The target was an AsnC family transcriptional regulator from Alphaproteobacteria.

Target sequence: MPAERSLDRIDRAILAELQHDGRLTNQRLAEKVALSPSACLARVKRLEAAGVIRGYTARVAPSALGLPVTVFAELTLATHDLRRVRAVEVALRAMPEVVEALQVSGSYDYLVRFVVSDMDRWSVLADSLFDGDLPLQKIVTVVMMKEIKSGGMLPMDTGALP

Starting minibinder sequence: SREERREIRHLADAFLGEALAVYRELEGMDDEELWEELYRISRKFSVLYRNSDLNIEIVREFRRELARLMEKVRRRQ

Predicted structure:
């Protein structure tokens, strides 16, 4: 469900600033959005309580951890039996090398982001997925050559419509 | 067969790792011809791979072509 209350322009400005720098102090954030510190804090707390702000995290470079290879695996299931589908999803949640897993529409069923040390390690993980009791028909391996844009920043509409 | 499909997958994974290695070497170079060769090899491979048209001999030939490209890259460094 989307948020039950609509966001006003100041809420969107707060979200935009925090999306760029989640370590802003409340005082600095208030200055940037032209609010008193108390008014800014009240808004931030409300956005957190409403689940609009889902949390704050550090973004870590995988290469610094010895995981310089990113693979996007396109998984096709042999069956869509709910029990077996749930088993696949449980397995994906349990794999530390899986940093993102999405059920998608189209010619395959899941798009899964793996981080690994090298392609030999990837082949071992792929073998383990096929050798398990999971109903996999096919894996298509897509290696990320270059990351052009990252950060996951959502667009914030703070201007007037044309 | 299942065993043949696994071998093809292992060879394709190796090809992709080797392509990544060439890519990383080329990032430090300003050589348009070598970049175009990498893209050509990779695109042709991707078409066959996605259509499940690879066999062991085809993947081995792609890996040899990529190895020849890496040799060219190293000679120009």
């Amino acid at each position: 469900m989307p948020a039950e209350r609509s966001l006003d322009r100041i809420d969107r400005a707060i979200l935009a600033e925090l999306q760029h720098d989640g370590r802003l102090t409340n005082q600095r954030l208030a200055e940037k959005v032209a609010l008193s510190p108390s008014a800014c804090l009240a808004r931030v707390k409300r956005l957190e309580a409403a689940g609009v702000i889902r949390g704050y995290t550090a973004r870590v470079a995988p290469s610094a951890l010895g995981l310089p290879v990113t693979v996007f695996a396109e998984l096709t299931l042999a069956t869509h039996d709910l029990r077996r589908v749930r088993a696949v999803e449980v397995a994906l949640r349990a794999m530390p090398e899986v940093v993102e897993a999405l059920q998608v529409s189209g010619s395959y069923d899941y798009l899964v982001r793996f981080v690994v040390s090298d392609m030999d390690r990837w082949s071992v993980l792929a073998d383990s997925l096929f050798d398990g009791d999971l109903p996999l028909q096919k894996i298509v391996t897509v290696v990320m050559m270059k990351e052009i844009k990252s950060g996951g920043m959502l667009p914030m509409d703070t201007g007037a419509l044309p | 067969s299942r065993e043949e499909r696994r071998e093809i997958r292992h060879l394709a994974d190796a090809f992709l790792g080797e392509a990544l290695a060439v890519y990383r070497e080329l990032e430090g170079m300003d050589d348009e011809e070598l970049w175009e060769e990498l893209y050509r090899i990779s695109r042709k491979f991707s078409v066959l791979y996605r259509n499940s048209d690879l066999n062991i001999e085809i993947v081995r030939e792609f890996r040899r072509e990529l190895a020849r490209l890496m040799e060219k890259v190293r000679r120009r460094q």

All structures and binding effects described here were computed, so they are predictions and not experimental findings.

My read on the first candidate, R2V+Y23M, was probably no real difference in predicted affinity. Both replacements lay in the binder's first helix, where Arg2 had only grazed target Phe130 and Val2 made no lasting contact. Tyr23 had rested against target Met145 and Lys146, while Met23 kept only Met145, perhaps enough for a greasy side chain there. The starting design remained the parent.

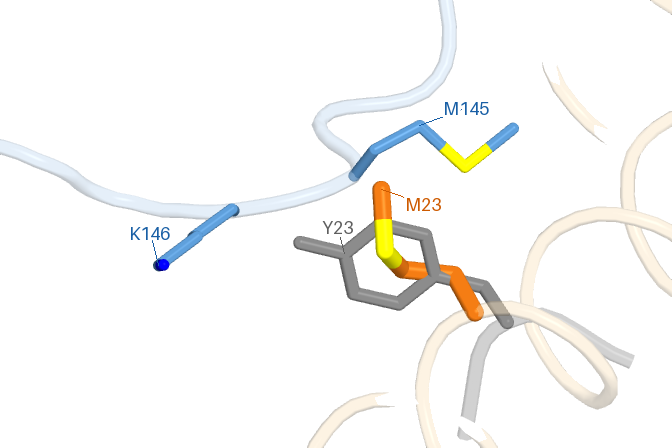
Y23M beside target Met145 and Lys146, with the old side chain gray, the new one orange and target residues blue. The close-ups each come from a single predicted structure, whose polar contacts are dashed; the text follows the consensus of the predictions, so the two can differ.

D13I+N51A was predicted to favor binding to the target. In the first helix, Asp13 had hydrogen-bonded to target Ser123 and Thr141 while lying against Met119 and Trp122. Ile13 gave up those bonds and packed against Met119, Trp122 and Ser123, though binder Leu16 lost touch with target Val143. Position 51, in the second helix, had no steady contact before or after. Removing a charge from a largely nonpolar patch plausibly helped, but neither replacement was tested alone. This candidate became the parent.

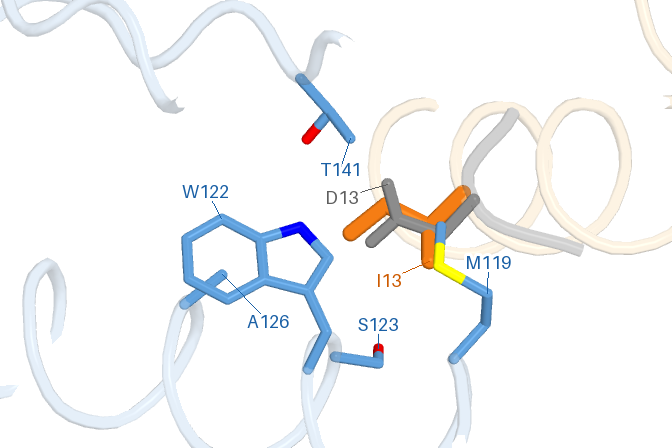
D13I among target Met119, Trp122, Ser123 and Thr141.

When R6Y+R9E went into the binder, predicted affinity fell. Arg6, early in the first helix, had formed salt bridges with target Asp127 and Asp131, whereas Tyr6 only hydrogen-bonded to Asp131. Arg9 had paired with Asp127 and leaned on Phe130, but Glu9 merely brushed Ile139 and Thr141. Trading positive charge for negative beside an acidic target helix was a likely cause. The parent was kept.

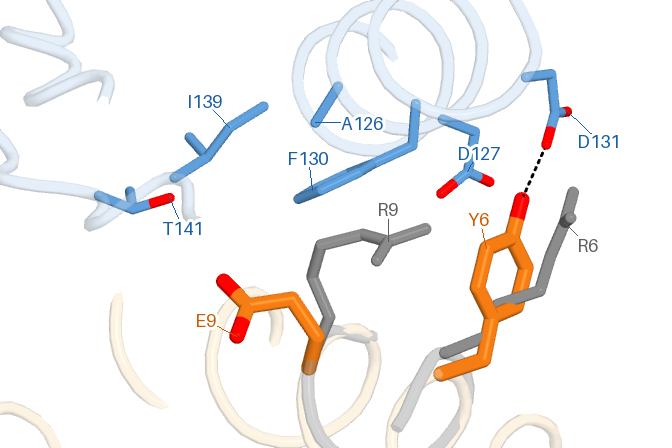
R6Y+R9E near target Asp127, Phe130 and Asp131.

With Y23F+E27D, the model suggested the binder might well hold the target just as before. Phe23 preserved the tyrosine's contacts with target Met145 and Lys146, suggesting that the hydroxyl was dispensable. Glu27, late in the first helix, had hardly reached Lys146, and Asp27 formed a salt bridge with it. That bridge brought no evident gain, and neither replacement was retained.

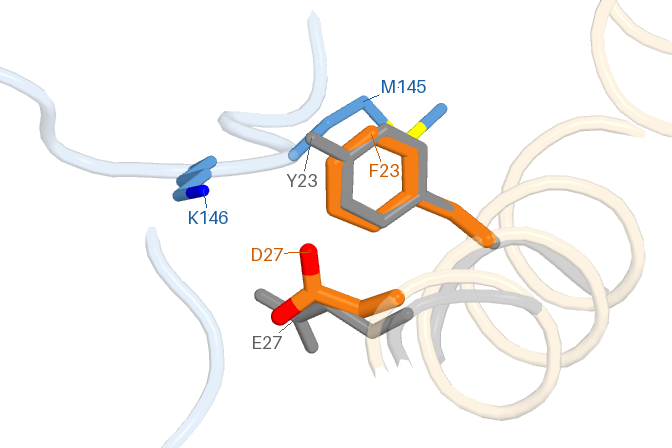
Y23F+E27D beside target Met145 and Lys146.

The binder with A19E+R50F was predicted to underperform the parent by a wide margin. No reliable complex emerged, so its contacts could not be read. In the parent, Ala19 sat at the edge of target Met145, while second-helix Arg50 formed a salt bridge with Glu74 and a backbone hydrogen bond with Lys138. Phenylalanine could not supply that charge pair, and glutamate may have been unwelcome near methionine. Both were dropped.

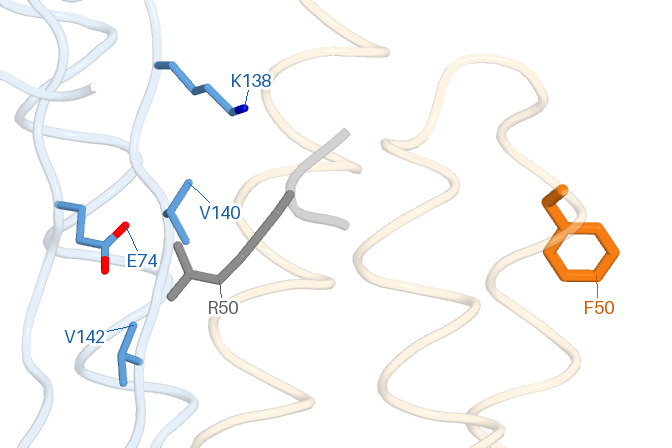
R50F, laid onto the earlier design's pose, near target Glu74 and Lys138.

The modelled interaction between the target and the I13V+G17Y+R50K variant suffered badly, and its placement was uncertain. Valine offered less bulk than Ile13 for the patch at target Met119 and Trp122. Tyrosine put a large ring where first-helix Gly17 had just skimmed Met119. Lysine kept the charge of Arg50 but lacked its reach and forked tip. Any of these could have contributed, and the parent stayed.

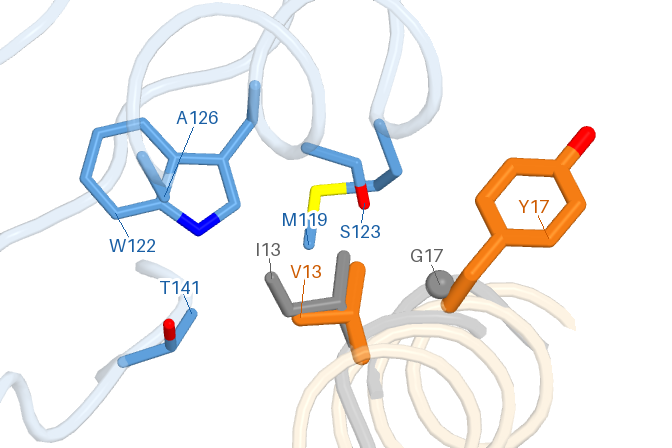
I13V+G17Y near target Met119, Trp122 and Ser123.

I read R9T+Y23F+R24Q as a probable loss in predicted affinity. Thr9 lost the arginine's hold on target Asp127 and Phe130, and Gln24 lost the hydrogen bond from Arg24 to the backbone of target Pro68. Phe23 packed as before, and binder Glu27 gained a salt bridge with target Lys146. Since Y23F had appeared in a neutral candidate, the missing arginines seemed the likelier cause. Nothing was carried forward.

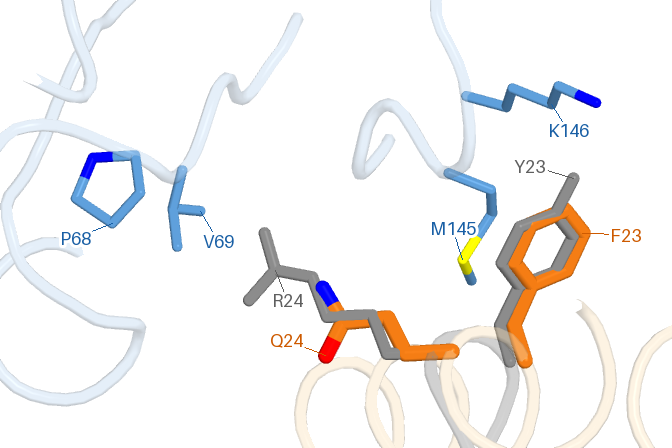
Y23F+R24Q near target Pro68, Met145 and Lys146.

L20I+Y49F, within the binding region, was predicted to strongly disfavor binding. First-helix Leu20 had packed against target Val143 and Met145, and Ile20 kept both and added Met119. Second-helix Phe49 still lay on target Val140 and Thr141, but lacked the hydroxyl with which Tyr49 had bonded to the Thr141 backbone. Binder Leu16 regained Val143, while Arg24 let go of Pro68. Extra packing perhaps could not repay the lost hydrogen bonds, although isoleucine's branching may also have suited the helix poorly. The parent was unchanged.

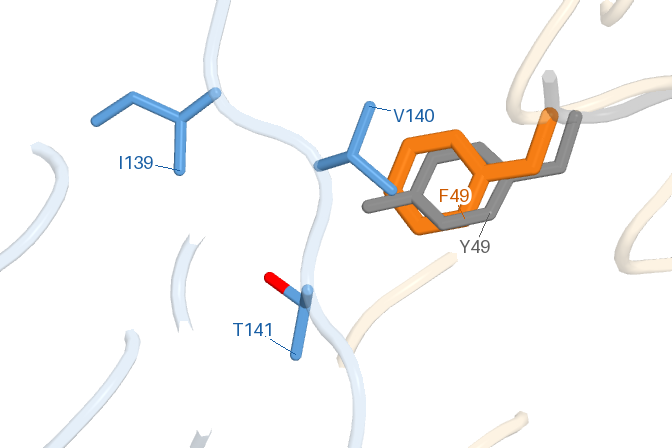
Y49F against target Val140 and Thr141.

Putting G17M+Y23D into the binder sent predicted affinity sharply down, with no dependable binding arrangement. Met17 added bulk where glycine had lain close to target Met119. Asp23 placed a short, charged side chain where a ring had covered Met145 and Lys146. Crowding or lost nonpolar packing could each explain the result, and the candidate was discarded.

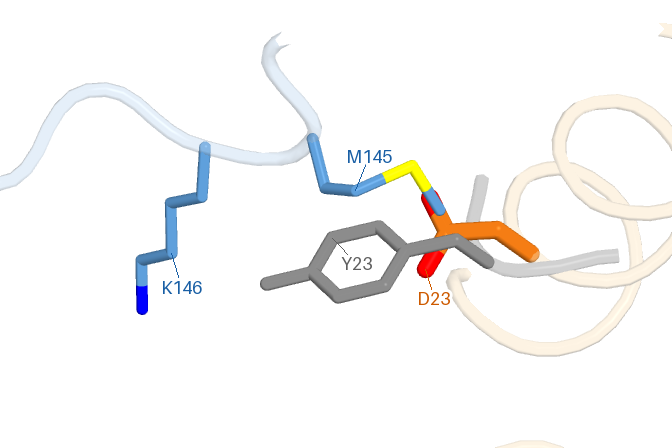
Y23D beside target Met145 and Lys146.

With A19I+Y23L, the binder was expected to bind the target less avidly. Ile19 packed against target Met145, which alanine had only grazed, and Leu23 kept Met145 but lost Lys146. Binder Leu20 shifted from Met145 to Met119, Leu16 picked up Val143, and Arg24 lost Pro68. Met23 had also missed Lys146 without apparent cost, so rearranged packing around Met145 seemed the better explanation. Neither replacement was kept.

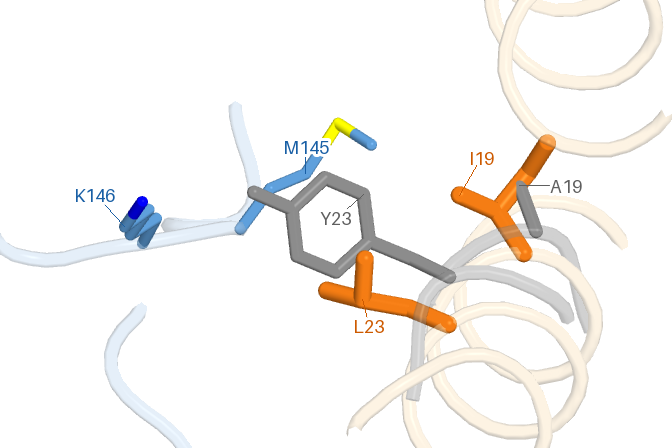
A19I+Y23L around target Met145 and Lys146.

The binder with H10E+L20M+Y23L fell far short of the parent in the predictions. First-helix His10 had packed against and hydrogen-bonded to target Asp127, whereas Glu10 brought a like charge close to it. Met20 lost target Val143 and Leu23 lost Lys146, both keeping Met145. Binder Arg6 also parted from Asp127, Ile13 from Met119 and Arg24 from Pro68. Repulsion and poorer packing may together have loosened the whole helix, and the parent stood.

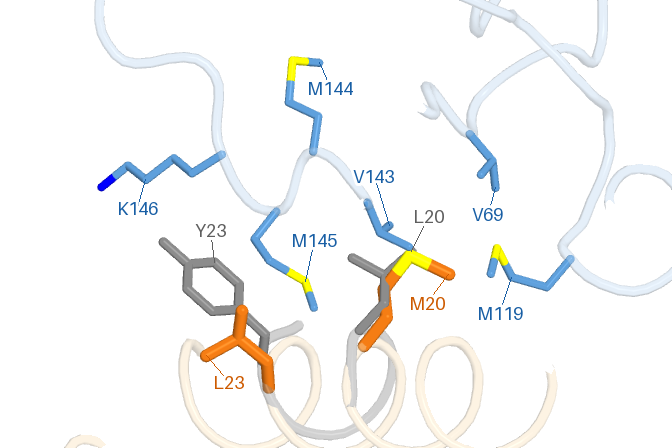
L20M+Y23L near target Val143, Met145 and Lys146.

The predicted interaction of the A19P+R50Q variant with the target deteriorated greatly, leaving no trustworthy structure of the pair. Proline in place of Ala19 probably disrupted the first helix, and neutral Gln50 could not reproduce the arginine's salt bridge with target Glu74. Arg50 had been replaced only alongside other suspect changes, so its importance remained an inference. This candidate was set aside.

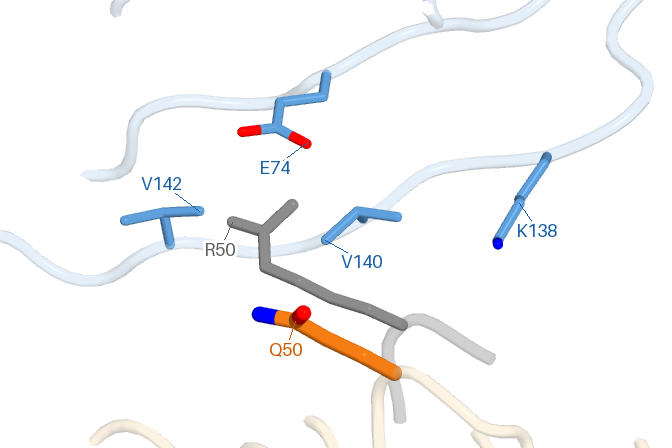
R50Q near target Glu74 and Lys138.

My reading of G17Y+L20M was a probable drop in computed affinity. Tyr17 packed against target Met119, but Met20 again held Met145 without Val143, and binder Arg24 lost Pro68. The new ring contact apparently did not make up for those losses. Because this complex could still be modelled, Tyr17 alone seemed unlikely to explain the earlier collapse with I13V+G17Y+R50K. The parent was retained.

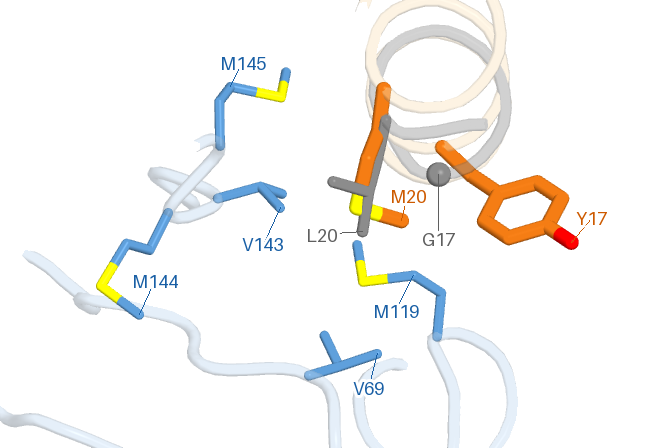
G17Y+L20M near target Met119, Val143 and Met145.

In the model, H10N+I13T+L20F weighed heavily against binding. Asn10 hydrogen-bonded to target Ser123 instead of Asp127. The smaller, more polar Thr13 touched Ser123 but no longer Met119 or Trp122. Phe20 kept the leucine's contacts with Val143 and Met145, while binder Arg24 lost Pro68. Uncovering the nonpolar patch at position 13 was a plausible contributor, and none of the replacements was adopted.

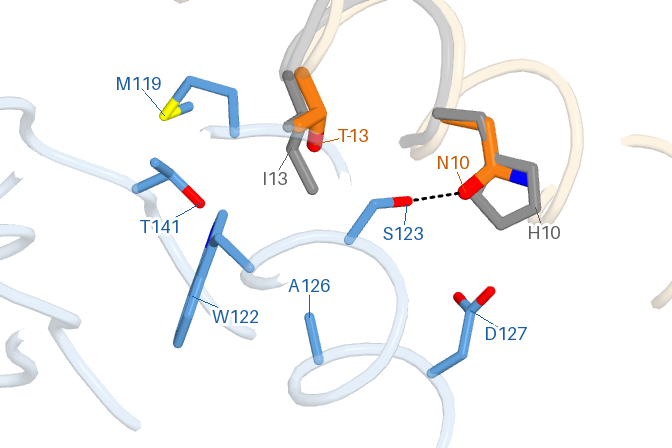
H10N+I13T near target Met119, Trp122, Ser123 and Asp127.

When R40A+S42L+S46D was introduced, predicted affinity rose. All lay in the second helix, and none of the original residues had touched the target steadily. Nor did Ala40 or Asp46, while Leu42 just reached target Met145. The contacts did not explain the gain, though alanine and leucine may have steadied the helix. This candidate became the parent.

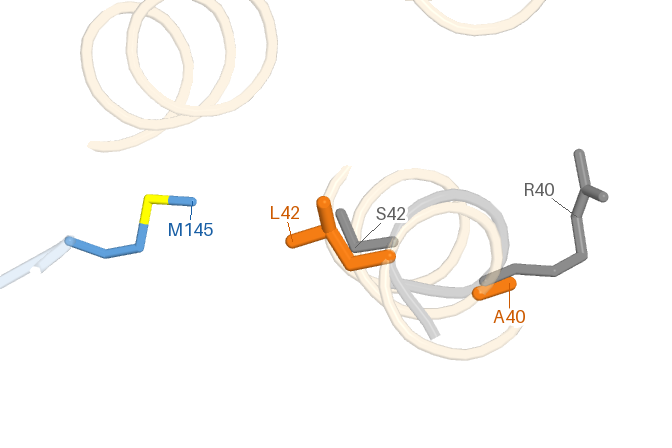
R40A+S42L with target Met145.

With R6V+A19S, the binder seemed likely, by prediction, to bind much as before. Val6 gave up the salt bridges with target Asp127 and Asp131, and Ser19 skimmed Met145 as alanine had. Those bridges therefore looked dispensable, which pointed toward position 9 as the larger problem in R6Y+R9E. The parent was kept.

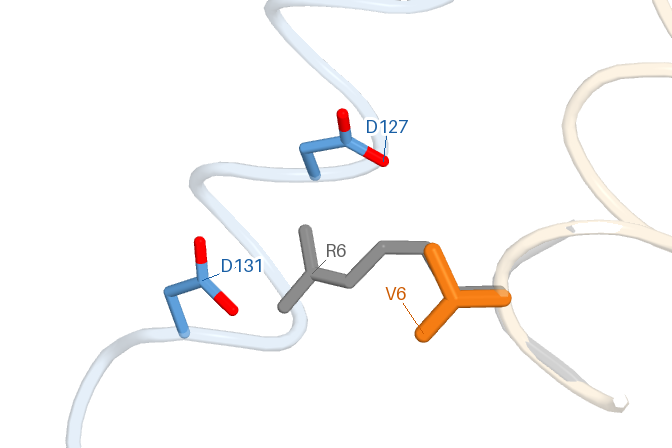
R6V near target Asp127 and Asp131.

The best design overall carried D13I+R40A+S42L+S46D+N51A. It was predicted to bind better than the starting design, with a confidently modelled interface.

Final sequence: SREERREIRHLAIAFLGEALAVYRELEGMDDEELWEELYAILRKFDVLYRASDLNIEIVREFRRELARLMEKVRRRQ

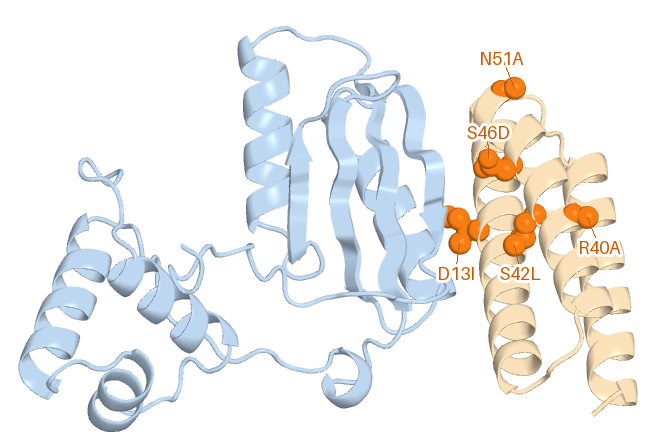
The final complex, with the target pale blue, the binder pale orange and side chains differing from the start as orange spheres.

The predictions favored a nonpolar stripe along the binder's first helix: Ile13 against target Met119 and Trp122, Leu16 against Thr141 and Val143, and Leu20 against Val143 and Met145. Position 23 accepted tyrosine, phenylalanine or methionine over Met145, and small residues suited positions 17 and 19. Around this stripe, the models favored Arg9 and His10 facing target Asp127, the Tyr49 hydroxyl bonded to the Thr141 backbone, and Arg50 paired with Glu74. Binder Ser52 kept its hydrogen bond to target Lys138 but was never varied. Arg6 appeared optional, and the final design did without the bond from Arg24 to target Pro68.

Candidates were predicted to fare worse with acids at binder positions 9, 10, 19 or 23, smaller residues at 13, bulk at 17 or 19, proline in the first helix, or any tested substitute for Leu20, Tyr49 or Arg50. Because replacements always came in groups, these preferences remained inferences about the individual positions.